# Fitting a helical minibinder to an aspartate-rich surface

An acidic protein surface is costly to cover, because each carboxylate that gives up its water needs another partner. This site, on dihydrolipoamide dehydrogenase from Flavobacteriia, mixes aspartates with small polar residues and aromatic rings across strands and loops.

Target: MKKILLLLVIAAGFSACEGDQGPPGFDGVNIVAQSFETTVNFSAPDYSVLVPYPNNITVFPNDMTLAYILFDQVPGNNGGLVDVWRLLPQTLYTDFGEFQYNYDFTNGDATLFLDGPASTDFNNLTTADLNNQTFRIVILPAELANNPLLDVTDYEAVMNLANLNNSDIIKIEN

Starting 71-residue minibinder: NIPRIIREIRITIESIEELAQQLIRLLEEAARQGNPNIFQESEYQRAELEFFRKLRVLERLLEQLANEIRQ

A model of the two together, with the target as the first chain:
Amino acid sequence: MKKILLLLVIAAGFSACEGDQGPPGFDGVNIVAQSFETTVNFSAPDYSVLVPYPNNITVFPNDMTLAYILFDQVPGNNGGLVDVWRLLPQTLYTDFGEFQYNYDFTNGDATLFLDGPASTDFNNLTTADLNNQTFRIVILPAELANNPLLDVTDYEAVMNLANLNNSDIIKIEN
Amino acid sequence: NIPRIIREIRITIESIEELAQQLIRLLEEAARQGNPNIFQESEYQRAELEFFRKLRVLERLLEQLANEIRQ
């Protein structure tokens, strides 16, 4: 609240007026979980990427939108690799300070962005931190999202509850 | 690094001004049409989110500039 008031004072010269946010004007109830995957690069000065939803995805009021980063790949039992997904926001601690991968969303898009203290100069981050970063967006209907036993930090539990198959995830380029 | 930070501040301020003008245009059109639902529309919500995110970027850059001057 206090930081929002300070930001509004800074922006007063633009004559901008902020209104209350609410859900989109959709009146439906989503009964099917949806997901997609995107790989992005972050660059100065904004270190953010707008990700429009694929045309086949419709977000309804009270849907929950989750974002996971592909954090690691580890050997599996059958000689292949198994992906390790972590829920955003995800903080990393580097030799140059800490930063996090973060996101926000509307009913039509999400933005993936870096955040952190001013002491972390993002120009010092490496290509391993900035380039070819893969994210999955999972959109849960309200009934699934309100399940008190659901642990959203457990990616596989979310996918199982959502009846989503990892092999069926639509991949888009950004 | 002071010249780089100042260039990034300039770019960020220009983006904030563009977003503010977009928000103003959306609200003026909503008023002309009598649209009470403008705040639920994705175009408005995206512009507002970006406006505040860019304000945070600016705050961060201003703190970096202050730190460089104190060094």

All structures were predicted, and effects on binding were judged from those models without measurement. Each round edited the best design so far, the parent sequence, and its edits were carried forward only where stated.

## Round 1: E50D, R53P, Q64N

The binder's Glu50 hydrogen-bonded to target Thr111, Arg53 engaged target Asp46, Ser48 and Phe113, and Gln64 held target Ala118. Under these edits, the predicted interface became far weaker. No reliable pose emerged. Proline removes the charge and disrupts helices, making R53P the likeliest cause.

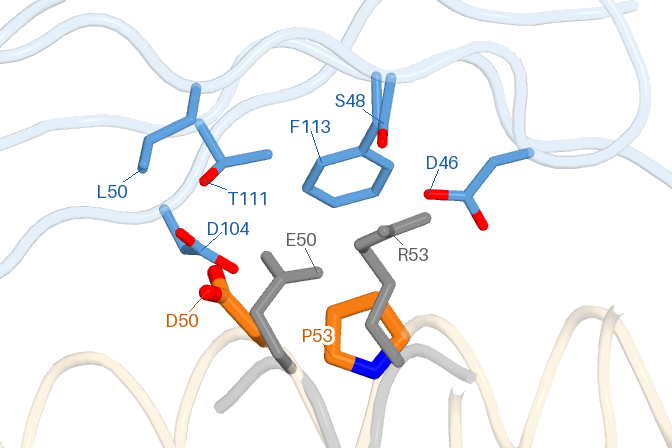
R53P and E50D overlaid on the parent pose near target Asp46, Thr111 and Phe113, with old side chains gray, new ones orange and target residues blue. In every panel, a dashed line is a polar contact in that particular model; the text counts only contacts that most of the models share.

## Round 2: E8Q, I13V, L27N, L49N

The binder's Glu8 lay against target Pro45 and Leu49 against target Asp104, while Ile13 and Leu27 made no steady contact. The model suggested much lower affinity. It could not place the binder confidently, perhaps because swapping leucines for polar asparagines undermined helix packing.

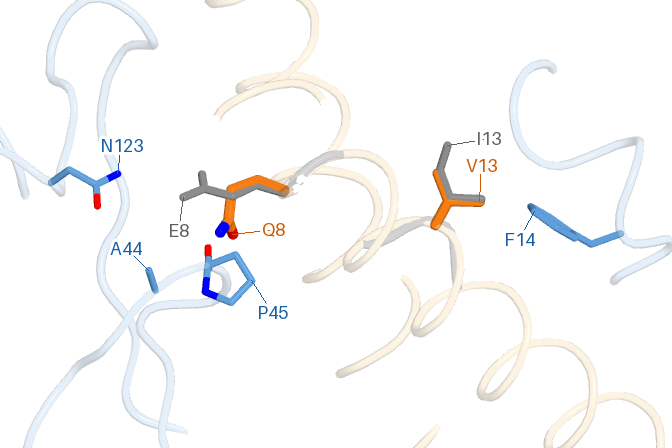
E8Q and I13V overlaid on the parent pose near target Phe14 and Pro45.

## Round 3: E8D, S42T, Q64N

The binder's Glu8 touched target Pro45, Ser42 grazed target Thr106 to Gly108, and Gln64 hydrogen-bonded to the backbone of target Ala118. Introduced together, the edits improved predicted affinity, and this became the parent sequence.

Asp8 and Thr42 kept the old contacts, while Asn64 moved to target Asp121. The pose shifted, and binder Arg4 traded its salt bridge with that aspartate for a hydrogen bond to target Asn123. The shorter side chains may have eased the fit, though no single edit can be credited.

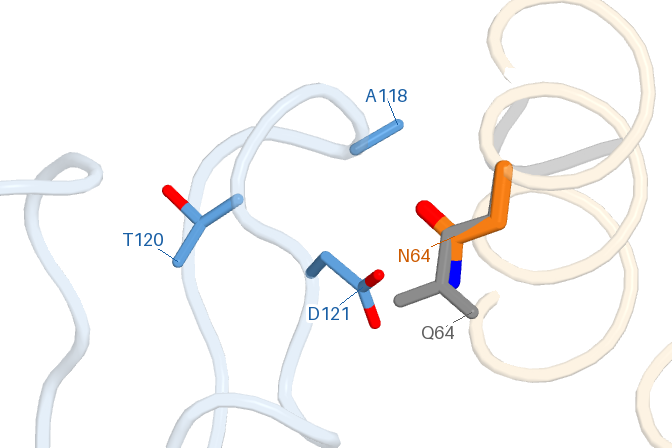
Q64N near target Ala118 and Asp121, with the old binder overlaid on the new pose.

## Round 4: R4K, T42N

The binder's Arg4 bonded to target Asn123, and Thr42 brushed target Thr106 to Gly108. Against the parent sequence, predicted binding was about the same. Lys4 had no steady partner, and Asn42 rested on target Asn107. Either the changes offset each other or these contacts mattered little.

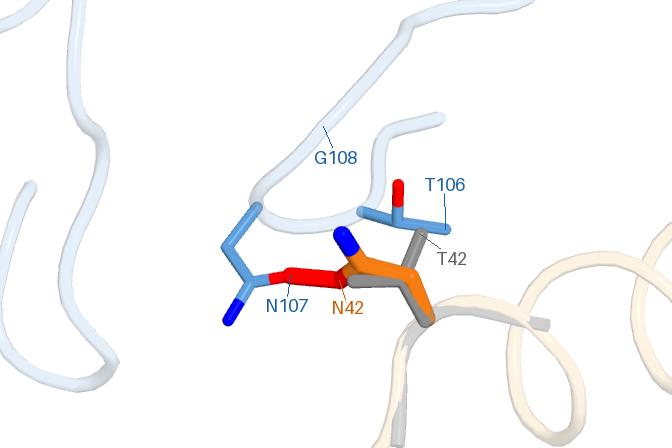
T42N beside target Thr106, Asn107 and Gly108.

## Round 5: R46Y, F52D

The binder's Arg46 formed salt bridges with target Asp104 and Asp109, and Phe52 leaned on target Leu8. Predicted binding suffered badly, with no dependable pose. Losing a cation while adding a carboxylate probably suited this acidic surface poorly.

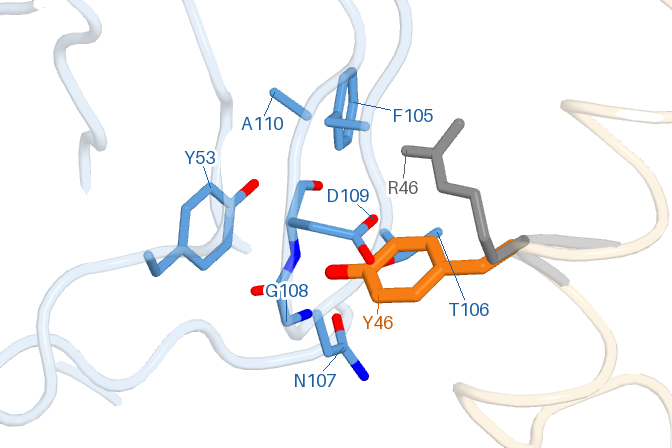
R46Y overlaid on the parent pose near target Thr106 and Asp109.

## Round 6: N37G, Q45E

The binder's Asn37 sat in a loop without a steady partner, and Gln45 skimmed target Thr106 and Asn107. The computed verdict was improved binding, giving a new parent sequence. Gly37 and Glu45 changed no contacts, so the interface does not explain the gain. Glycine may have relaxed the loop.

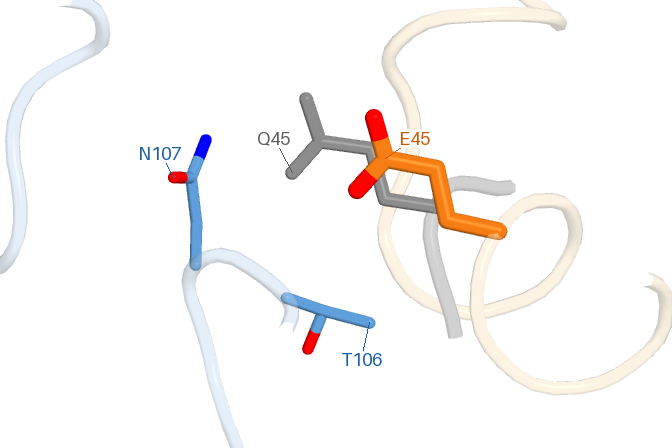
Q45E beside target Thr106 and Asn107.

## Round 7: E14Q, E48R, F51Y, F52G

None of these binder positions, one in the first helix and three in the second, now touched the target steadily. Under the edits, the predicted interface became stronger, and the variant took over as the parent sequence.

The new residues made no steady contacts either, but the pose shifted. Binder Arg53 gained a salt bridge to target Asp104 and a hydrogen bond to target Thr111, while binder Arg46 left Asp104 and settled against target Asp109. This rearrangement may have helped, as may the binder's more positive charge.

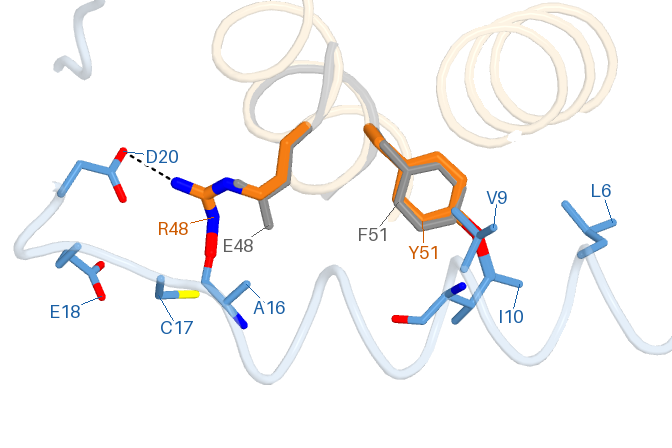
E48R and F51Y near target Glu18 and Asp20, with the old binder overlaid on the new pose.

## Round 8: V57I, R60Q

The binder's Val57 covered target Pro45 and Asp46. Arg60 hydrogen-bonded to the backbone of target Gly116 and Pro117 and lay against target Phe122. The model suggested far lower affinity.

In a shifted pose, Ile57 and binder Leu61 both lost target Pro45, while Gln60 bonded to the backbone of target Pro117 and Thr120. Extra bulk at 57 or lost charge at 60 could be responsible.

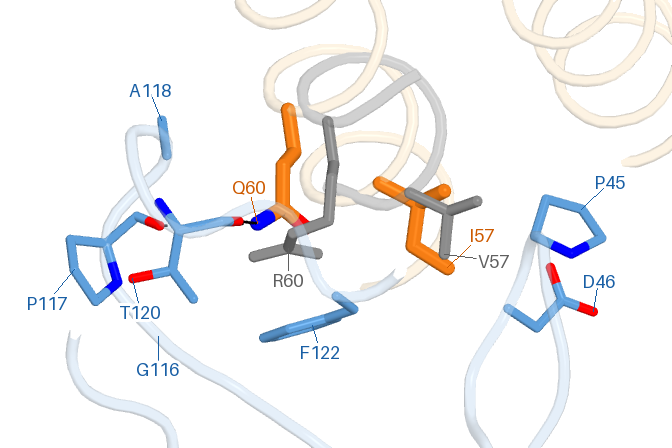
R60Q and V57I near target Pro45, Asp46, Pro117 and Phe122.

## Round 9: L23F, R53S

The binder's Leu23 had no steady target contact, whereas Arg53 engaged target Asp104, Thr111 and Phe113. The edits severely compromised predicted affinity, leaving no credible pose. Serine lacks arginine's reach and charge, although Phe23 might also have disturbed the fold.

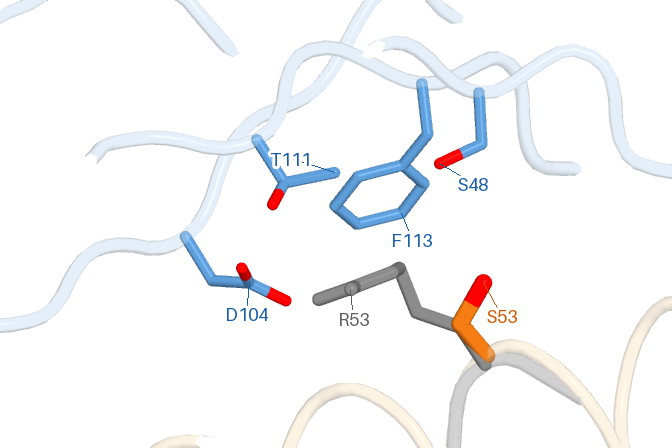
R53S overlaid on the parent pose near target Asp104, Thr111 and Phe113.

## Round 10: R4Y, R46K, R53Q

The binder's Arg4 grazed target Asn123, while Arg46 and Arg53 paired with target Asp109 and Asp104, respectively. Against the parent sequence, this was predicted to be a much poorer binder. Its placement was uncertain. Glutamine cannot form a salt bridge, and lysine offers fewer hydrogen bonds than arginine, so both may have contributed.

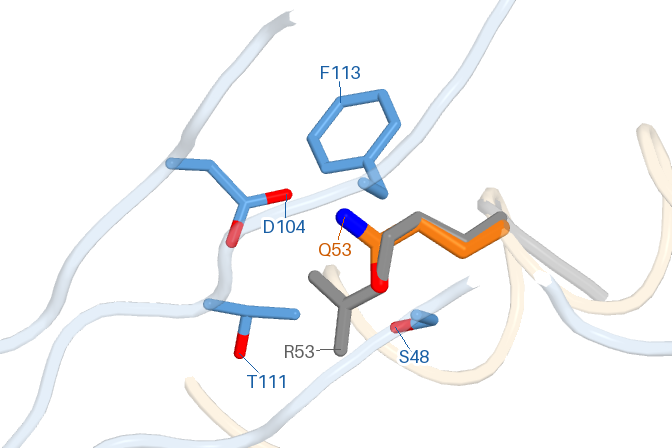
R53Q overlaid on the parent pose near target Asp104, Thr111 and Phe113.

## Round 11: R53L, R56I

The binder's Arg53 and Arg56 formed salt bridges with target Asp104 and Asp115, respectively. Modelled binding suffered heavily, and no convincing complex formed. Hydrocarbon side chains would presumably cover those carboxylates without compensating their charge.

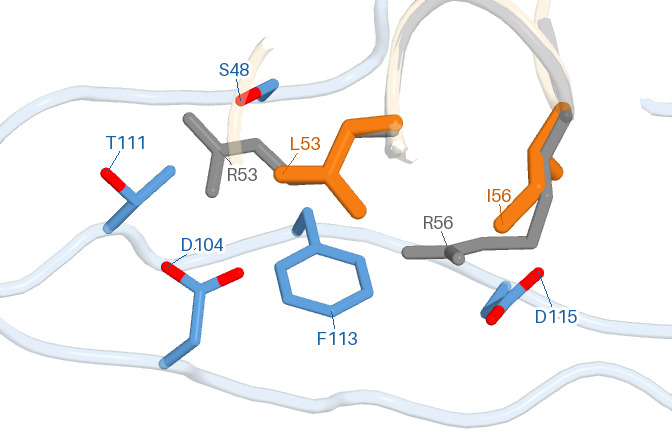
R53L and R56I overlaid on the parent pose near target Asp104, Phe113 and Asp115.

## Round 12: Q40Y, R48I, K54R, E63L

The binder's Lys54 paired with target Asp46 and Glu63 touched target Ala118, while Gln40 and Arg48 had no steady partners. The predicted verdict was greatly reduced binding. Arg54 and Leu63 kept those contacts, but the pose moved and binder Leu61 left target Pro45. That hardly explains so large a drop.

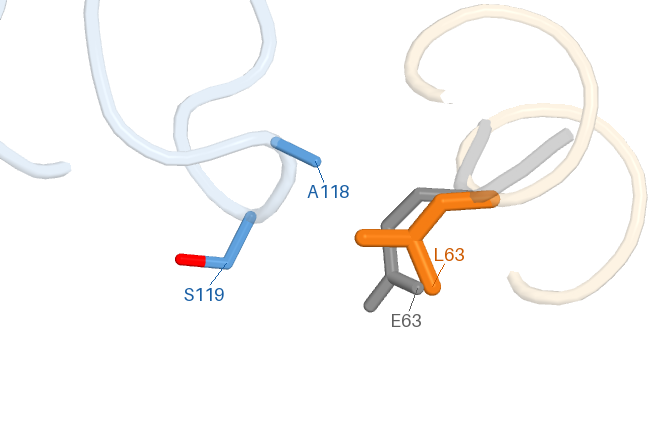
E63L beside target Ala118 and Ser119.

## Round 13: E45T, E59R, E63R

The binder's Glu45 rested on target Thr106, and Glu59 and Glu63 on target Ala118. Under these edits, the computed interface became far weaker.

The pose shifted, with Thr45 keeping its contact, Arg59 only grazing target Ala118, and Arg63 extending to target Ser119. Neither arginine found a salt bridge, and both may have repelled the binder's nearby Arg56 and Arg60.

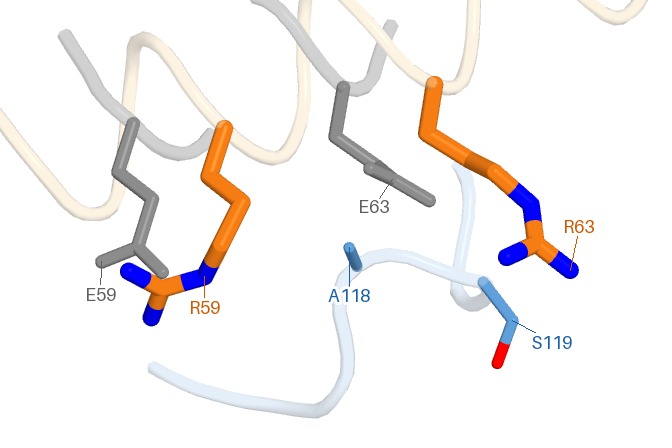
E63R and E59R beside target Ala118 and Ser119.

## Round 14: R48E, Y51F, G52F

These edits reversed most of round 7, at binder positions without steady target contacts. The model suggested lower affinity. The restored residues found no partners, but the pose shifted and target Asp104 passed from binder Arg53 back to Arg46. Since Gln14 remained, the earlier gain probably depended on something within this trio.

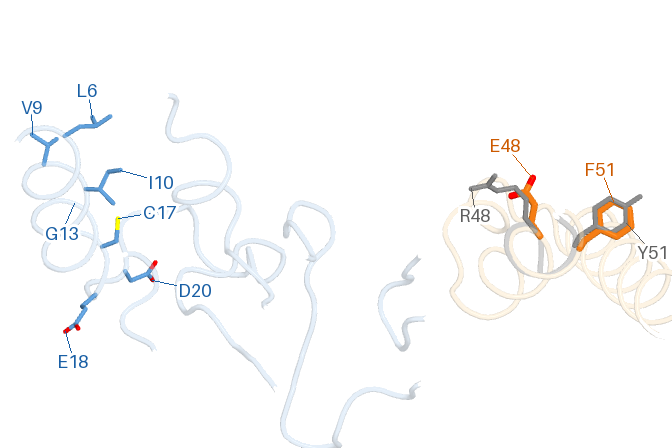
R48E and Y51F near target Glu18 and Asp20.

## Round 15: R46T, R48I

The binder's Arg46 paired with target Asp109, while Arg48 had no steady partner. The substitutions sharply compromised predicted affinity, and no trustworthy pose remained. Threonine cannot replace the salt bridge, though Ile48, also present in round 12, may share the blame.

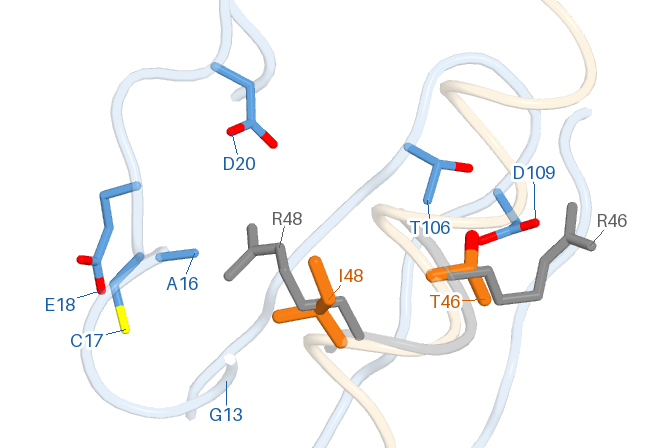
R48I and R46T overlaid on the parent pose near target Asp20, Thr106 and Asp109.

## Round 16: S15Q, E45Q, Y51F, N64Q

The binder's Glu45 touched target Thr106 and Asn64 brushed target Asp121 and Asn123, while Ser15 and Tyr51 lacked steady contacts. Against the parent sequence, the variant was predicted to bind less well.

Gln45 stayed on target Thr106, and Gln64 grazed only target Asn123. Binder Arg53 again lost target Asp104 to Arg46. Round 14 also contained Y51F, hinting that Tyr51 indirectly supports the parent's arrangement.

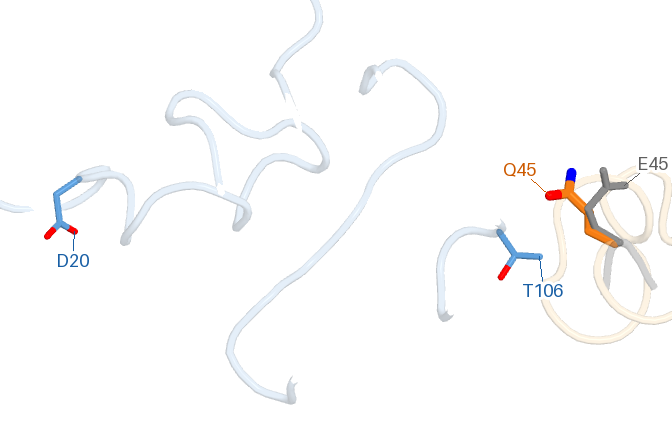
E45Q with target Asp20 and Thr106.

## Round 17: A20V, Q40T, R60F, N64T

The binder's Arg60 held the backbone of target Gly116 and Pro117, Asn64 skimmed target Asp121 and Asn123, and Ala20 and Gln40 had no steady partners. Predicted binding suffered greatly, with no reliable pose. Phenylalanine's ring cannot supply those hydrogen bonds. Glutamine supplied similar ones in round 8 and that variant also fared badly, so charge may matter too.

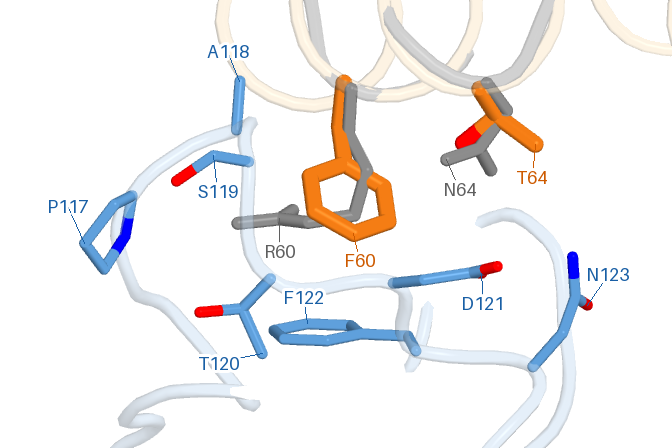
R60F and N64T overlaid on the parent pose near target Pro117, Asp121 and Phe122.

## What this target wants

The best design came from round 7 and carried E8D, E14Q, N37G, S42T, Q45E, E48R, F51Y, F52G and Q64N. It was predicted to bind far better than the start, with a confidently modelled interface.

Final sequence: NIPRIIRDIRITIQSIEELAQQLIRLLEEAARQGNPGIFQETEYERARLEYGRKLRVLERLLENLANEIRQ

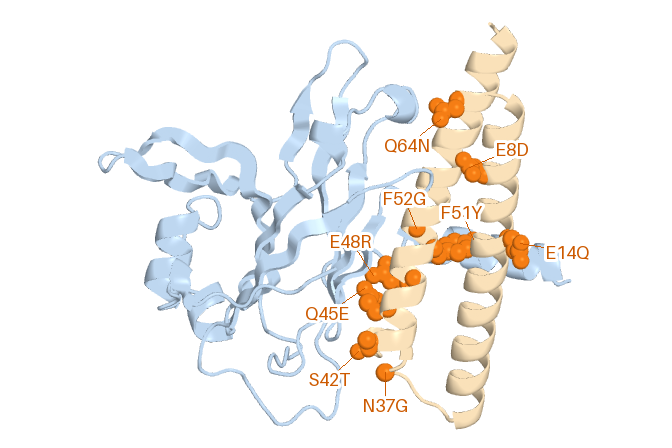
The final complex, with the target pale blue, the binder pale orange and side chains changed from the start as orange spheres.

The predictions favor long, cationic side chains along the binder's second helix: Arg46 for target Asp109, Arg53 for Asp104, Lys54 for Asp46 and Arg56 for Asp115. Binder Arg53 also meets target Thr111 and Phe113, while Arg60 bonds to the target's Gly116 and Pro117 backbone and rests on Phe122.

Around these, the models favor hydrophobic Val57 and Leu61 against target Pro45, and Leu49 beside target Asp104. They also prefer Arg48, Tyr51 and Gly52 as a set, apparently for their effect on the pose.

The predictions argue against replacing binder arginines 46, 53, 56 or 60, although each was changed only alongside other edits. They also discourage proline in the binding helix and extra arginines facing target Ala118. Positive charge appears most useful where it can reach a carboxylate or a backbone carbonyl.